# Mutating a nanobody against a peptidase A2 domain-containing protein

The target was a peptidase A2 domain-containing protein from Bacillota.

Target sequence: MKIRLENGLPIVSLRIEYRDKKIELDNVLIDTGSSNTIIDADLAGDVGIEIDPIKGKAKRMYGVGGESELCYEQPVSRLKIDSKILEEFRLQLGITRETYGFDAILGSDYFISQKSIIDYKTYSIK

Starting nanobody, numbered sequentially along the chain: EVQLVESGGGLVQAGGSLRLSCVASGIILGDFREAWYRQPPGNERDWVATIRSDGPRYADSVKGRFTVSRDNAKNTLYLQMNSLEPEDTATYYCWDFGHMIWGQGTLVTVSS

Predicted structure:
């Protein structure tokens, strides 16, 4: 992934693939301060990741200022992000475009699971 | 009290039509996204249709037959179901993503 800075924030474009569908996300925030990865629910739905009322559950996410947003967290099997396949991943689905203006937020759970290197010298994630 | 209440389900012959309603109270629909889901007997809840700010989206199995709409003055979400098939038999649920709430469901039975 190539990093670009927008208002000092690390933004990437990436591809999500699920089953037989794929979608390009152009406005994804890299946030190592978040323990969880969240994708906009409508964009996740465009690639076939639908809310799972049996395995998923509603959660409230809190920001630094004490504000909170609801999201829906569920297991997703074989989620592909660019070249990386996540065999089982606890994904959050939320309203990130309306709330923050991002298509998704990549959190520490992704970077730890993939043993990623965030390289500000080359502006890339390896 | 915050709730979504579905209605309009019932028994219908294959090829027939039904219109489902979902009336919201305690919240206002249209702040974000609303959707319809359905749960066939003995199966898991499946996505049917979503009304988004840029227009509606449909599952492939219902595309061209079902239409989702919202009447903001009545705070009501609708699902128009045409050319119904026995495979459309399910309990239909309204979902409001902005408030993370489900309705109680309305049963649709399509006889062959």
């Amino acid at each position: 992934m190539k990093i670009r800075l927008e208002n000092g924030l690390p933004i990437v474009s990436l591809r999500i693939e699920y089953r037989d569908k794929k979608i390009e996300l152009d406005n994804v925030l890299i946030d190592t301060g978040s323990s969880n990865t969240i994708i906009d629910a409508d964009l996740a739905g465009d690639v076939g990741i639908e809310i799972d009322p049996i395995k998923g559950k509603a959660k409230r996410m809190y920001g630094v200022g004490g504000e909170s947003e609801l999201c829906y967290e569920q297991p997703v099997s074989r989620l592909k992000i660019d070249s990386k396949i996540l065999e089982e991943f606890r994904l959050q689905l939320g309203i990130t475009r309306e709330t923050y203006g991002f298509d998704a937020i990549l959190g520490s759970d992704y970077f730890i699971s993939q043993k990623s290197i965030i390289d500000y010298k080359t502006y890339s994630i390896k | 009290e915050v709730q979504l209440v579905e209605s309009g389900g019932g028994l219908v012959q294959a090829g027939g039509s039904l219109r489902l309603s979902c009336v919201a109270s305690g919240i206002i629909l249209g702040d974000f996204r609303e959707a319809w889901y359905r749960q066939p007997p003995g199966n898991e809840r499946d996505w049917v249709a979503t009304i988004r700010s840029d227009g509606p989206r449909y599952a492939d199995s219902v595309k061209g037959r079902f239409t989702v709409s919202r009447d903001n003055a009545k705070n009501t979400l609708y699902l128009q179901m045409n050319s119904l098939e026995p495979e459309d038999t399910a309990t239909y649920y309204c979902w409001d993503f902005g408030h993370m709430i489900w309705g109680q469901g309305t049963l649709v039975t399509v006889s062959s």

All structures and outcomes here were computed predictions, and none was confirmed by experiment.

1. The first mutation was F97P in the binder's CDR3, where phenylalanine lay against target residues A41, I51, G94 and I95. The variant ranked worse than the starting design, which remained the template for further mutations. It could not be placed reliably on the target, but proline, being rigid and lacking a backbone NH, may have disturbed the loop.

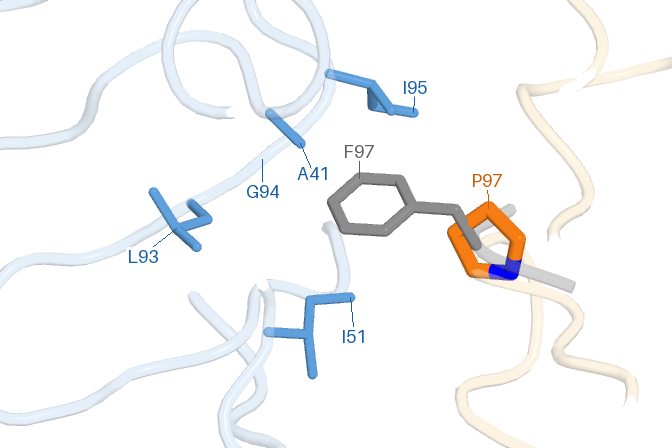
F97P overlaid on the earlier pose near target A41, I51, G94 and I95, with the old side chain gray, the new one orange and target residues blue. Each close-up shows one of several predicted models, with close polar atoms joined by dashes; a bond that most other predictions lack is treated as absent in the text.

2. R33E reversed the charge of a CDR1 arginine that formed salt bridges with target D42 and E98. It scored below the template. No dependable binding geometry emerged, though a glutamate would probably be repelled by those acidic residues.

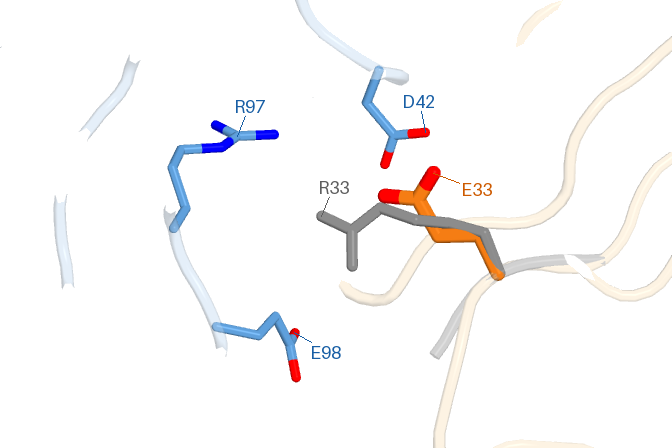
R33E overlaid on the earlier pose, with target D42, R97 and E98.

3. M100A shortened a CDR3 methionine that rested on target L70, C71 and Y72. The variant ranked better and became the template. Alanine only grazed target A58, L70 and Y72, while binder Y37 gained contact with target P53, binder R45 shifted to target I54, and binder R33 lost its bridge to target E98. Removing bulk may have let the nanobody settle more comfortably.

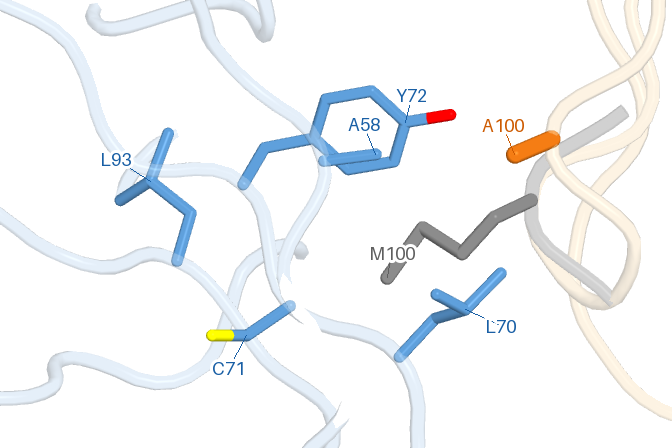
M100A with target A58, L70, C71 and Y72.

4. In CDR2, S53R replaced a serine that just reached target E98. The mutation was predicted to boost binding and joined M100A in the template. Arginine lay along E98 and formed a salt bridge with it, suggesting that length and positive charge suited this spot.

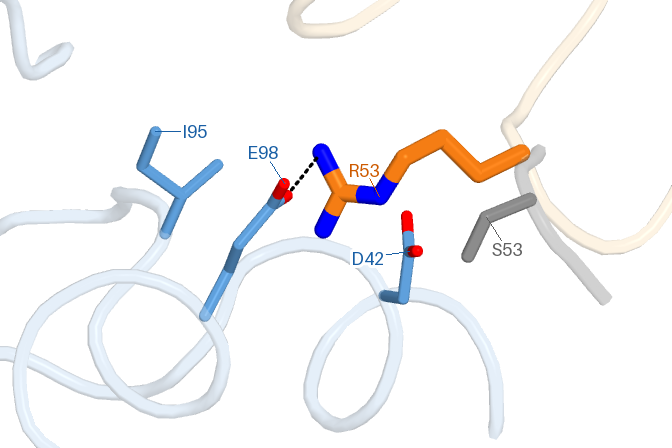
S53R with target D42, I95 and E98.

5. R52H changed the neighboring CDR2 arginine, which made salt bridges to target D42 and D46 and a hydrogen bond to the D42 backbone. This variant scored far below the template. Histidine still touched and hydrogen-bonded to D42, but both bridges disappeared, as did the bond from binder R33 to the target A41 backbone. A shorter, mostly neutral side chain probably could not satisfy the two aspartates.

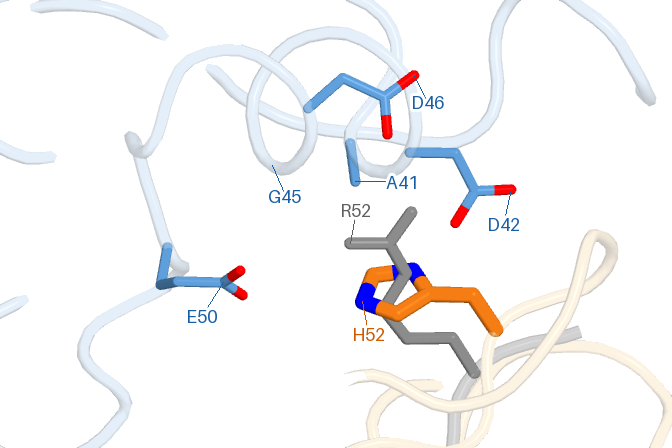
R52H with target A41, D42 and D46.

6. H99F put phenylalanine in place of a CDR3 histidine that brushed target L70. The result was a much poorer predicted binder. Phenylalanine touched L70 just as lightly, so the contacts did not explain the drop.

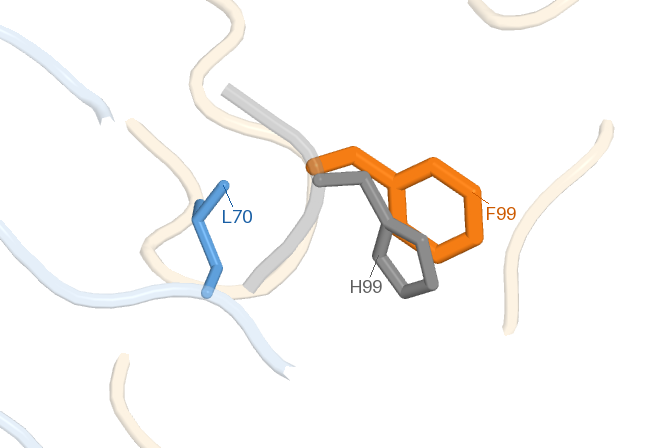
H99F with target L70.

7. D96E lengthened a CDR3 aspartate that had only marginal contact with target Y72. It ranked worse than the template. Glutamate made the same faint contact, while binder W95 replaced binder F32 against target I51, and binder E44 gained a salt bridge to target K55. The extra length may have shifted the loop, but no clear cause stood out.

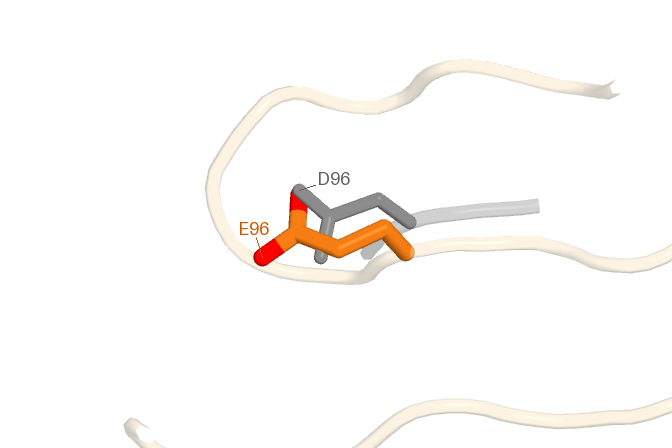
D96E, with no target residue close enough to be drawn.

8. R33L removed the charge from the CDR1 arginine, which now touched target A41, hydrogen-bonded to its backbone and formed a salt bridge with target D42. The variant was predicted to bind worse. Leucine only skimmed both residues, and binder F97 lost a backbone hydrogen bond to target Y72. Leucine likely lacked the reach and the polar tip needed here.

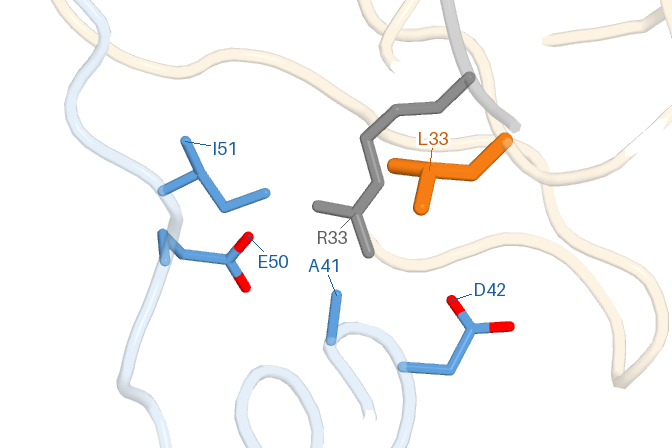
R33L with target A41, D42, E50 and I51.

9. R52F placed an aromatic ring where the CDR2 arginine paired with target D42 and D46. It ranked far worse. Phenylalanine stayed against D42 without the salt bridges or the backbone hydrogen bond, and binder F32 lost contact with target A41 and I51. A nonpolar ring was presumably a poor partner for this acidic, helical patch.

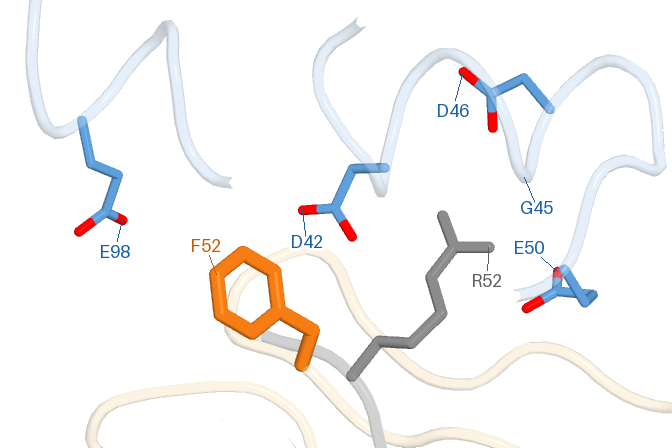
R52F with target D42, G45 and D46.

10. R53L swapped leucine for the CDR2 arginine that bridged to target E98. The mutation was predicted to diminish binding. Like the original serine, leucine hardly reached E98, which supported the idea that arginine's advantage came from the charge pair.

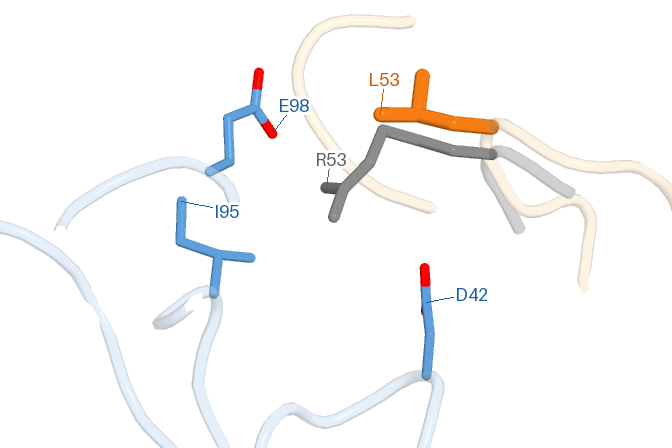
R53L with target D42, I95 and E98.

11. A100L enlarged the CDR3 alanine that sat lightly beside target A58, L70 and Y72. The variant scored far below the template. Leucine pressed against those residues and target C71, but binder R33 lost its hydrogen bond to the target A41 backbone. As with methionine, bulk here may have added local contact at the expense of the overall fit.

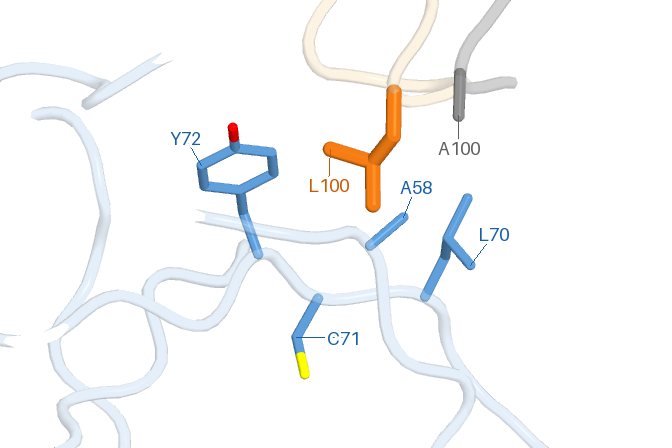
A100L with target A58, L70, C71 and Y72.

12. F97A removed the ring from the CDR3 phenylalanine, which in this template contacted target I51 and Y72 and made a backbone hydrogen bond to Y72. This was a better predicted binder and became the template, retaining M100A and S53R. Alanine kept both interactions with Y72, and binder W95 picked up the contact with I51. Since proline had ranked worse here, the backbone probably mattered more than the ring.

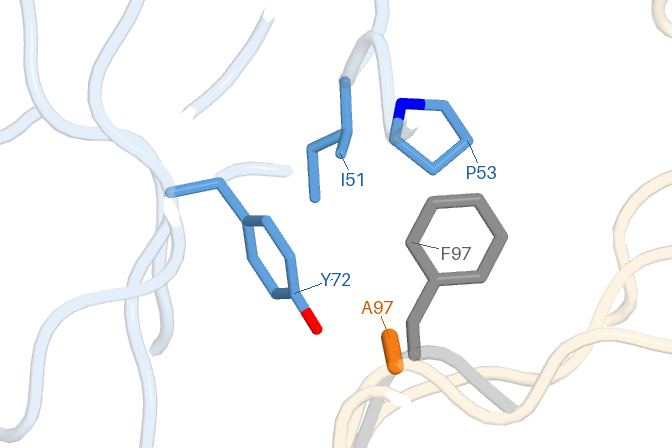
F97A with target I51, P53 and Y72.

13. R33Y replaced the CDR1 arginine, which now touched target I51 in addition to bonding with target A41 and D42. The variant ranked about the same, and the template kept arginine. Tyrosine lay against all three residues and hydrogen-bonded to both the backbone and side chain of D42. Those interactions may have offset the missing salt bridge, implying that positive charge was not essential here.

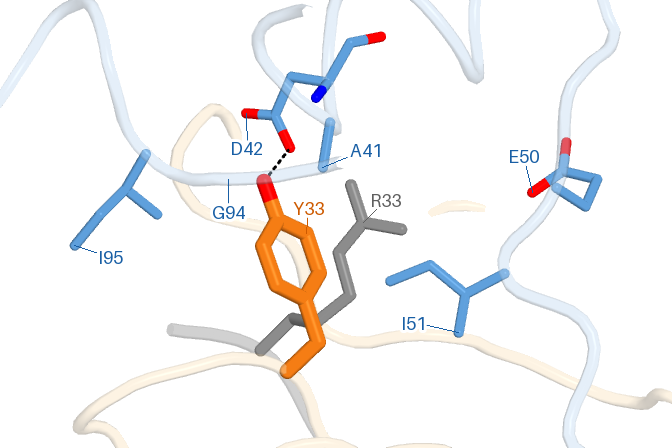
R33Y with target A41, D42 and I51.

14. R52H was tried again on the newer template, where the CDR2 arginine still bridged target D42 and D46. It was predicted to bind far worse. Histidine hydrogen-bonded to target D42 and E50, but these bonds apparently could not replace the salt bridges.

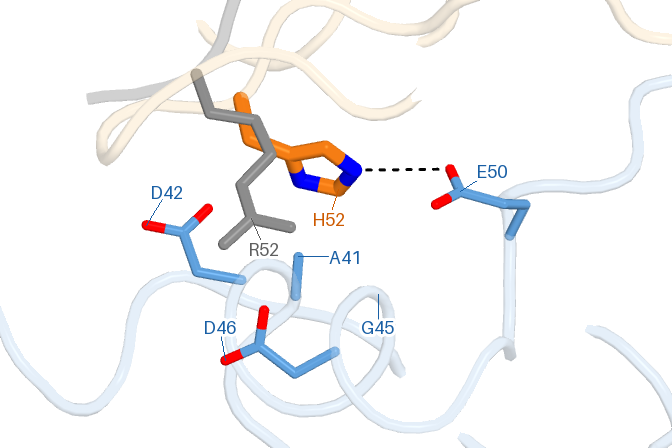
R52H with target D42, D46 and E50.

15. P56I changed a CDR2 proline that had no consistent contact with the target. It scored below the template. Isoleucine found no lasting partner either, while binder R52 lost its close packing against target D42 and binder R57 gained a salt bridge to target E50. Proline may have helped indirectly by holding the loop in shape.

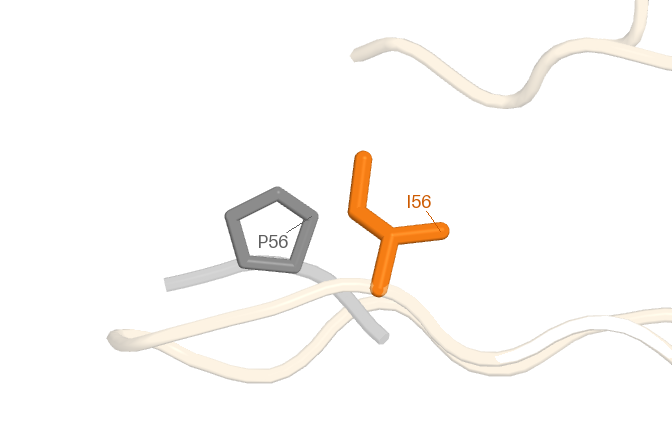
P56I, with no target residue near enough to be shown.

16. R52Q substituted a neutral amide for the CDR2 arginine that engaged target D42 and D46. The variant ranked worse. Glutamine touched D42 without either salt bridge or the backbone hydrogen bond, and binder A97 lost its hold on target Y72. As with histidine and phenylalanine, the missing charge pairs were the likely cost.

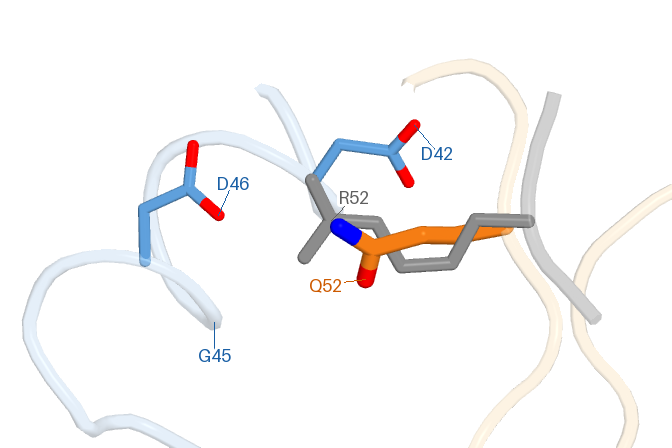
R52Q with target D42, G45 and D46.

17. R33K exchanged one positive residue for another in CDR1, where arginine contacted target A41, D42 and I51. It was a far poorer predicted binder. Lysine kept the A41 backbone bond and the D42 salt bridge but no longer lay against I51. Binder R52 also lost its bridge to D42, and binder F32 its contact with target Y72. Charge alone seemed insufficient, and the broad, flat groups of arginine and tyrosine may have filled this space better.

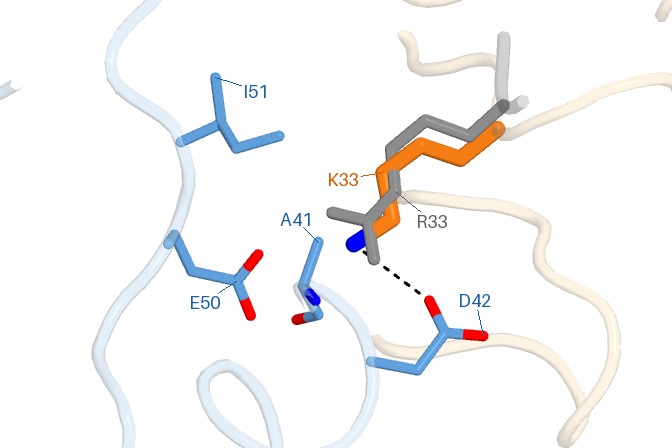
R33K with target A41, D42, E50 and I51.

The best design overall was variant 12, carrying S53R, F97A and M100A. It ranked far better than the starting nanobody, and its interface was predicted with moderate confidence.

Final sequence: EVQLVESGGGLVQAGGSLRLSCVASGIILGDFREAWYRQPPGNERDWVATIRRDGPRYADSVKGRFTVSRDNAKNTLYLQMNSLEPEDTATYYCWDAGHAIWGQGTLVTVSS

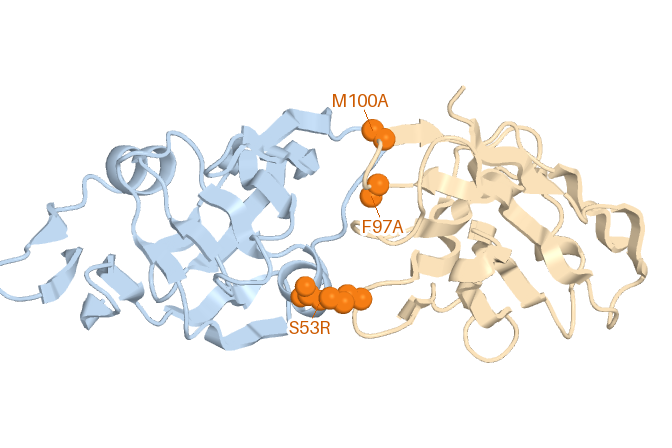
The whole final complex, with the target pale blue, the binder pale orange and the side chains changed by S53R, F97A and M100A as orange spheres.

Against the target's acidic D42 and D46, the predictions favored arginine at binder position 52, which no tested replacement matched. At binder position 33 they favored a long side chain with a flat group and a polar tip, arginine or tyrosine, against target A41, D42 and I51. Arginine was also preferred at binder position 53, although its salt bridge to target E98 was not among the final model's contacts.

The nonpolar part of the modelled interface rested on binder residues that were never varied. Binder F32 covered target A41, I51, Y72, G94 and I95, binder W95 met target I51, P53 and Y72, and binder Y37 and W102 lay against target P53. Beside these aromatic residues, the predictions favored small side chains at binder positions 97 and 100, with the backbone of 97 bonded to target Y72.

In the binder, they disfavored bulk at 100, proline at 97, and glutamate, leucine or lysine at 33. They also favored keeping binder P56, D96 and H99 over the replacements tried, even though these residues had little or no contact with the target.